Biochemist: The target is an acyl carrier protein from Actinomycetes: MSTDTIEAVRGVVAQHAALERDPATLAPDDDLFDAGMTSHRSVNLMMALEEELDVEFPDSALTRETFTSLRSIATAVDQVRG

The starting minibinder, 83 residues long, is: SRLRRRLRRAFDAIKNLLERLADDYAAGDPSLTVERIEFVLDLYEGWQRLAAAHPKYVDIPDDDQAEAERLAAAAREILEAMR

A model of the two together, with the target as the first chain:
């Protein structure tokens, strides 16, 4: 997992998750649901991540655990990319 | 359009997740938790809200939508049984 992937994910979160907290202030392990992420915002984020990063998440990655933090999302992206 | 394709992709993924919940419950799979069921149902609700906001971009057969609703109803029954 790379810092570049975490920063790419941060950008998508900033554009699509509509968090009340500035995504630039999120540490990679900060809990996104504590920062205002909801499950329906997670659907928008999933769609945006797949489009912007040109990946397709396996069904096993579509979990609350995956969407808990910038790092967990980035890990799932890197696993899809190989 | 991109939105049409993305809505269909998300629907297909969520429907597969709903099917997996039913399968895992029937098998007695210990990985099935209240939190997992709630998350999948919340994803489905989120998809429904997005689809209702963009009805002209929802290109999904009536049979597939009815099946997803049946699976969601079954998941809600499982959730009640587990609480």
């Amino acid at each position: 997992m790379s810092t570049d992937t975490i920063e790419a994910v941060r950008g998508v979160v900033a554009q699509h998750a509509a968090l009340e907290r500035d995504p630039a202030t999120l540490a990679p392990d900060d809990d996104l649901f504590d920062a205002g992420m909801t499950s329906h915002r997670s659907v928008n984020l999933m769609m945006a991540l797949e489009e912007e990063l040109d990946v397709e998440f396996p069904d096993s990655a579509l979990t609350r655990e995956t969407f808990t933090s910038l790092r967990s999302i980035a890990t799932a992206v890197d696993q899809v990319r190989g | 359009s991109r939105l049409r394709r993305r809505l269909r992709r998300a629907f297909d993924a969520i429907k597969n997740l709903l099917e997996r919940l039913a399968d895992d419950y029937a098998a007695g799979d210990p990985s099935l938790t209240v939190e997992r069921i709630e998350f999948v149902l919340d994803l489905y609700e989120g998809w429904q809200r997005l689809a209702a906001a963009h009805p002209k971009y929802v290109d999904i057969p009536d049979d597939d939508q009815a099946e997803a609703e049946r699976l969601a109803a079954a998941a809600r029954e499982i959730l009640e049984a587990m609480r």

Where do they meet?

Structural biologist: All structures and binding outcomes here are computed, not measured. The binder's first helix lays arginines against the target's acidic E50, E51 and E56, and nonpolar side chains against its M47 and L62. The second helix meets target S39, V43, N44, T63 and R64.

Biochemist: How do the binder substitutions R49D/I60V affect recognition of the target?

Structural biologist: Predicted recognition improves, and this design becomes the baseline. On the second helix, R49 only grazes target H40, whereas aspartate hydrogen-bonds to it. Binder L43 also gains contact with target S42. Loop position 60 makes no lasting contact either way, though neither substitution is tested alone.

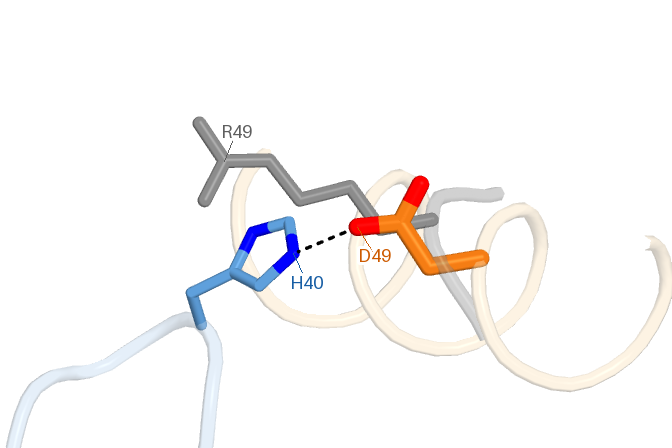
R49D beside target H40, with the old side chain gray, the new one orange and target residues blue. Throughout, dashed lines are the polar contacts of just the one model drawn; the text goes by what most predictions agree on, which may be fewer bonds.

Biochemist: True or false: L17P would cost some binding.

Structural biologist: True, the predicted loss is large. L17 rests against target L62, and with proline no reliable binding arrangement emerges. Proline lacks a backbone amide hydrogen, so it probably disrupts the first helix as well.

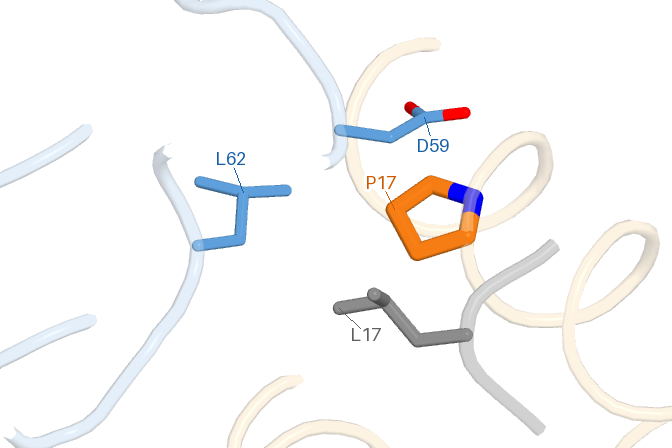
L17P near target D59 and L62.

Biochemist: Relative to the baseline, is R5Y tighter or looser?

Structural biologist: Tighter in the prediction, so we keep it. R5, on the first helix, has no steady partner, while tyrosine hydrogen-bonds to target E56. Its hydroxyl is a good donor for a carboxylate.

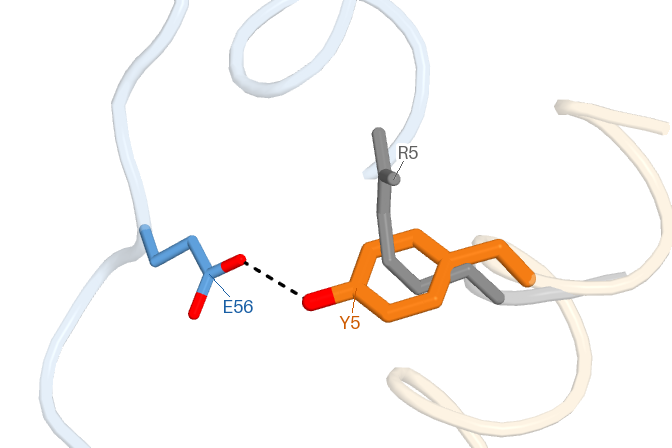
R5Y near target E56.

Biochemist: Is it true that L3E binds more poorly than the baseline?

Structural biologist: No, computed binding is comparable, and L3 stays. Leucine only brushes target M47, so glutamate apparently gives up little by losing that touch.

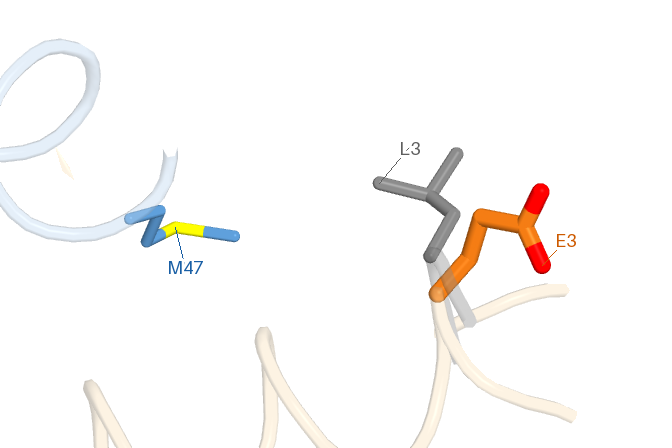
L3E near target M47.

Biochemist: Is A22V bad news for binding?

Structural biologist: No, it's predicted to be neutral, and isn't kept. Neither side chain at this first-helix position engages the target.

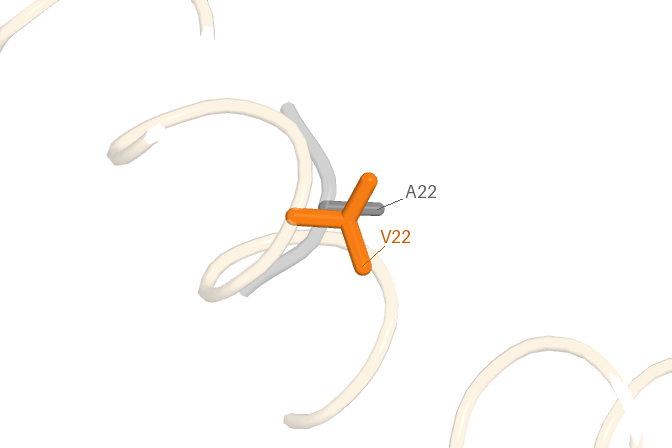
A22V, with no target residue close enough to draw.

Biochemist: If L7I were the only difference, would binding remain the same?

Structural biologist: Yes, roughly, in the model, so L7 stays. Leucine lies against target M47, which isoleucine hardly reaches, and binder L50 loses contact with target N44. Neither loss seems costly.

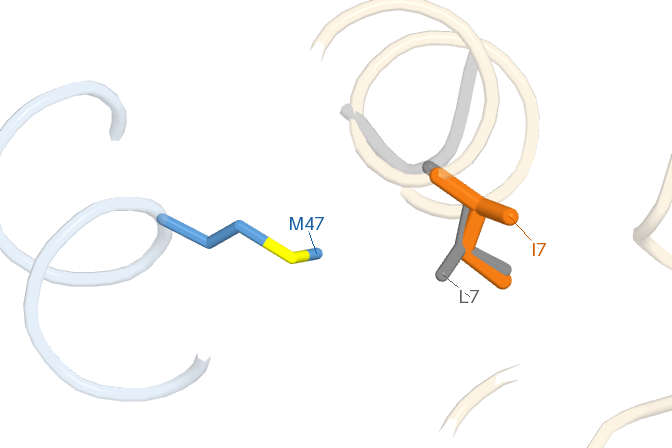
L7I near target M47.

Biochemist: What does Y5N do to recognition?

Structural biologist: Predicted recognition suffers, so Y5 stays. The hydrogen bond to target E56 disappears, although binder L50 picks up target V43. Asparagine can donate hydrogen bonds but is probably too short. Since long, flexible arginine also fails to engage, tyrosine's rigidity may matter alongside its reach.

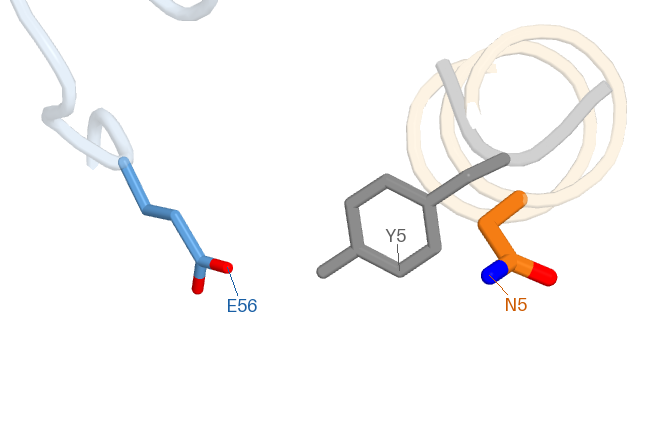
Y5N near target E56.

Biochemist: True or false: L50E would sacrifice some binding.

Structural biologist: False; predicted binding is retained, and the baseline stands. Binder L50 sits against target N44 and M47, while glutamate merely skims them. The contacts don't explain why that loss is tolerated.

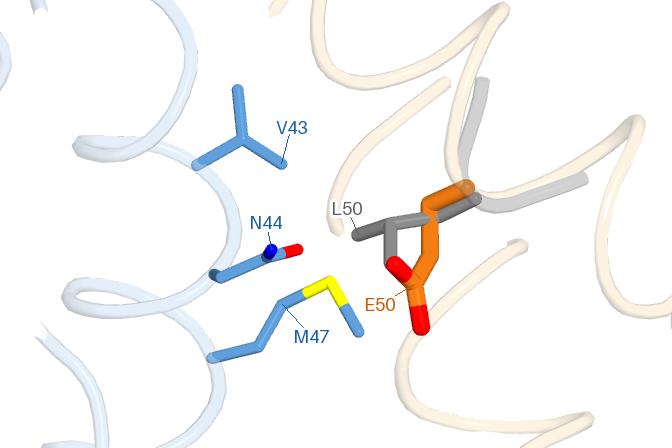
L50E near target V43, N44 and M47.

Biochemist: Is L7V/E45M/L50I tighter or looser?

Structural biologist: Neither; modelled affinity about matches the baseline, so none is kept. V7 largely withdraws from target M47, M45 settles against target H40, which glutamate only grazed, and I50 trades target M47 for V43 while keeping N44. Gains and losses may cancel.

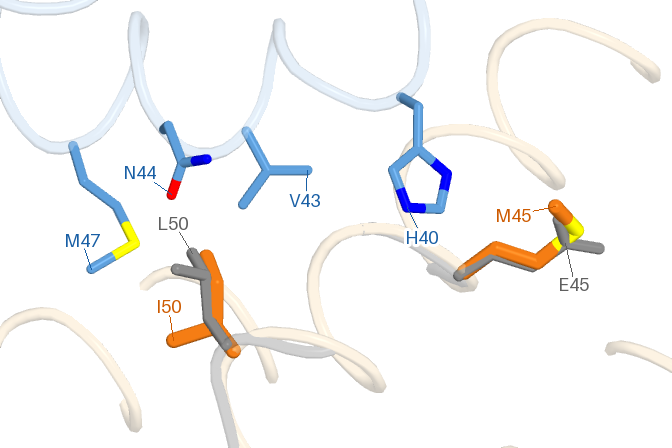
L50I and E45M near target H40, V43, N44 and M47.

Biochemist: Would you say F39K binds more poorly than the baseline?

Structural biologist: Yes, far more poorly by prediction. F39, on the second helix, nestles among target S39, S42, L62, T63 and R64. Lysine yields no dependable complex, plausibly because it removes the broad ring and brings positive charge near target R64.

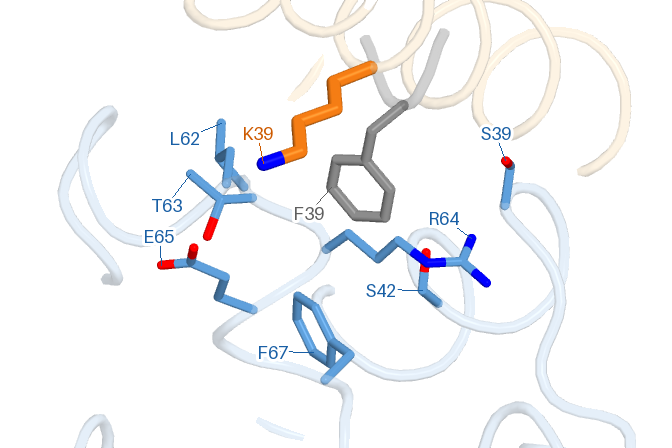
F39K among target S39, S42, L62, T63 and R64.

Biochemist: Is L3W/G46T bad news?

Structural biologist: Yes, predicted binding suffers badly. W3 loses leucine's faint touch on target M47. G46 grazes target H40 and V43, whereas threonine presses on H40 and hydrogen-bonds to target S39. Binder F39 and L43 gain contacts too, but R2, Y5 and R6 lose interactions with target E51, E56 and E50, respectively. Added bulk may tilt the first helix away, though I can't separate the substitutions.

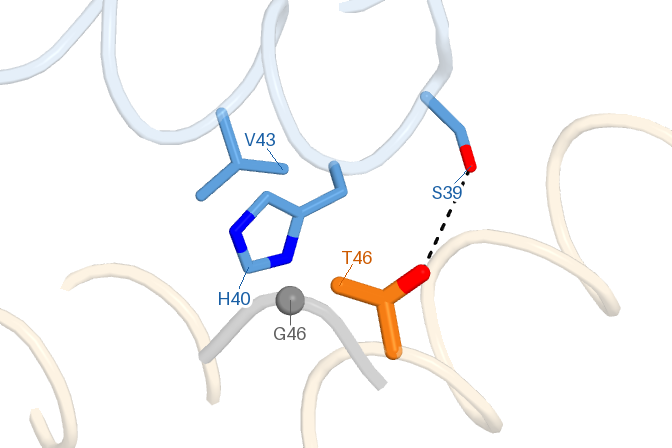
G46T near target S39, H40 and V43.

Biochemist: With R9Y as the only difference, would binding stay the same?

Structural biologist: No, it is expected to decrease. Tyrosine preserves the packing against target E50 and E56 and the hydrogen bond to target F57's backbone, but loses the salt bridges to both glutamates. That suggests arginine's charge matters here.

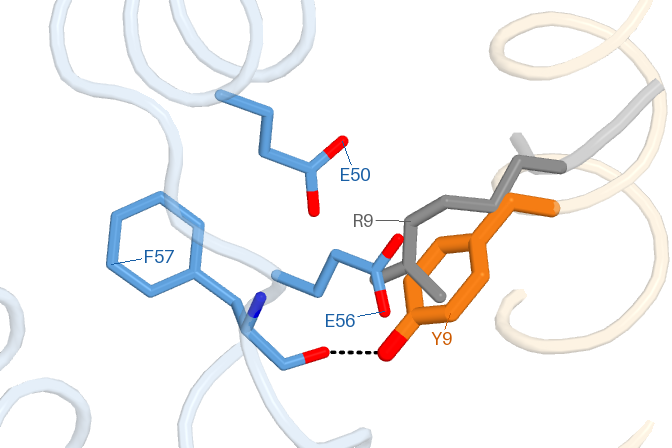
R9Y near target E50, E56 and F57.

Biochemist: How does R9G/A10H/F39Y affect recognition?

Structural biologist: Predicted recognition falls sharply, with no trustworthy arrangement to inspect. Glycine cannot make R9's salt bridges, histidine may crowd target M47 where A10 fits, and tyrosine adds a hydroxyl to F39's closely surrounded ring. Any could contribute, and none is kept.

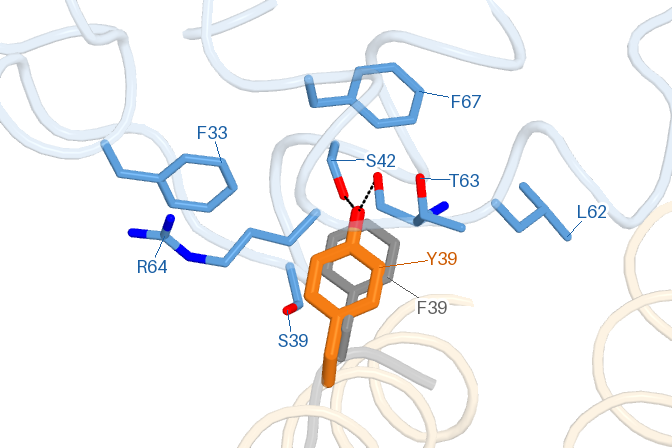
F39Y among target F33, S39, S42, L62, T63, R64 and F67.

Biochemist: True or false: A13Q would cost some binding.

Structural biologist: False; it gains predicted binding and joins the baseline. On the first helix, alanine scarcely reaches target D59 and L62. Glutamine lies against both and hydrogen-bonds to D59 and the backbone of target F57, so its longer, polar side chain seems to bridge a gap. Binder Y5 also settles against target E56, while binder A10 loses target M47.

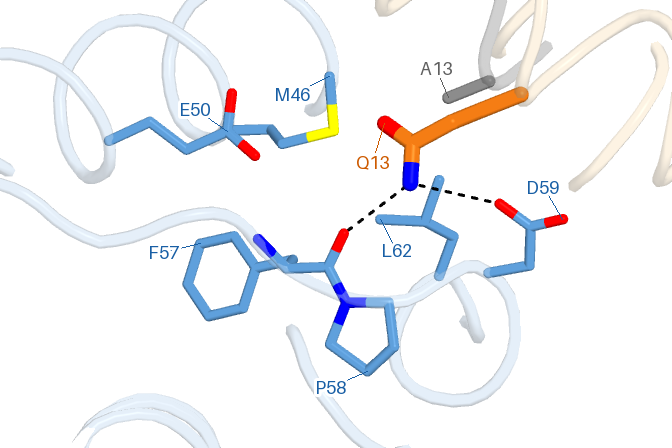
A13Q near target F57, D59 and L62.

Biochemist: Is L3F/E19R/L50I tighter or looser than that baseline?

Structural biologist: Tighter, as modelled, and all three carry forward. F3 rests on target M47, which leucine only brushed, and I50 adds target V43 to the contact with N44. Position 19 has no steady partner before or after. Better nonpolar packing is a plausible cause, but no substitution is isolated, and the earlier design containing L50I is neutral.

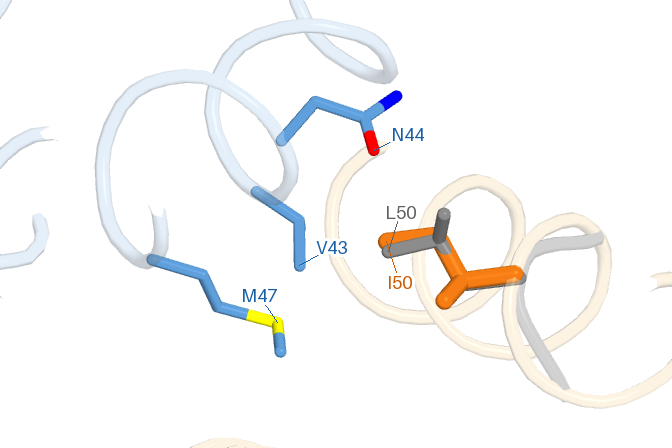
L50I near target V43, N44 and M47.

Biochemist: Is it true that R20Q binds more poorly?

Structural biologist: No, predicted binding is comparable, and R20 stays. Neither arginine nor glutamine holds a target contact from this first-helix position.

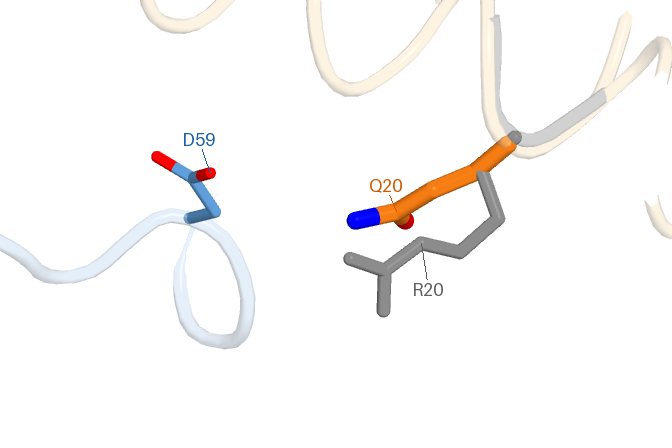
R20Q near target D59.

Biochemist: Is R9Q/D49E bad news for binding?

Structural biologist: Yes, computed binding suffers. Glutamine loses R9's salt bridges to target E50 and E56 and its hydrogen bond to target F57's backbone. In this baseline D49 only grazes target H40, as does glutamate, so position 9 is the likelier cause, consistent with R9Y.

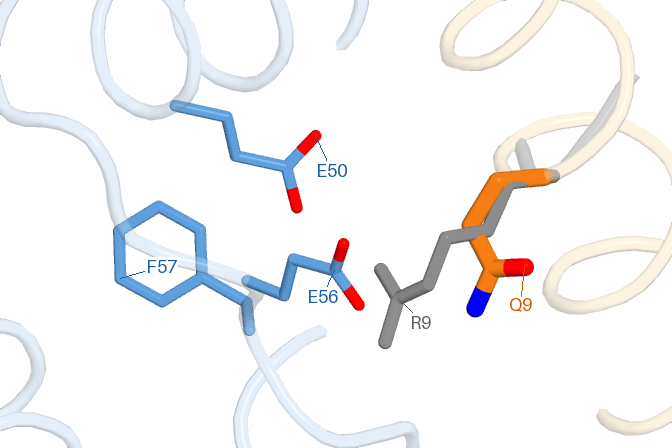
R9Q near target E50, E56 and F57.

Biochemist: Which design is best overall?

Structural biologist: The one carrying L3F/R5Y/A13Q/E19R/R49D/L50I/I60V. It is predicted to bind far better than the start, with a confidently modelled interface.

Its sequence is: SRFRYRLRRAFDQIKNLLRRLADDYAAGDPSLTVERIEFVLDLYEGWQDIAAAHPKYVDVPDDDQAEAERLAAAAREILEAMR

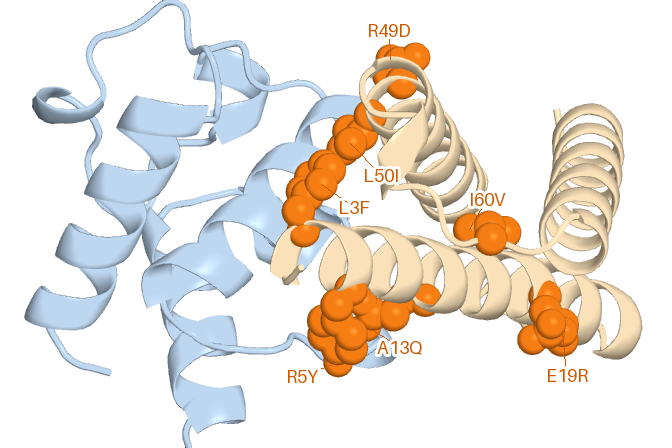
The final complex, with the target pale blue, the binder pale orange and side chains that differ from the start as orange spheres.

Biochemist: So what does this target want from a binder?

Structural biologist: The predictions favor a first helix that complements the target's acidic patch: arginine at 9 for target E50 and E56, tyrosine at 5 for E56, and glutamine at 13 for target D59 and the F57 backbone. Binder R2 and R6 pair with target E51. Alongside them, nonpolar F3 and L7 cover target M47, and L17 covers target L62.

On the second helix, they favor phenylalanine at 39, against target S39, S42, T63 and R64. Binder L43 and I50 meet target V43, although position 50 is fairly tolerant.

They argue against proline at 17, lysine at 39, asparagine at 5 and losing the charge at 9. Tryptophan at 3 combined with threonine at 46 is also disfavored, apparently because new contacts on one helix come at the expense of the other.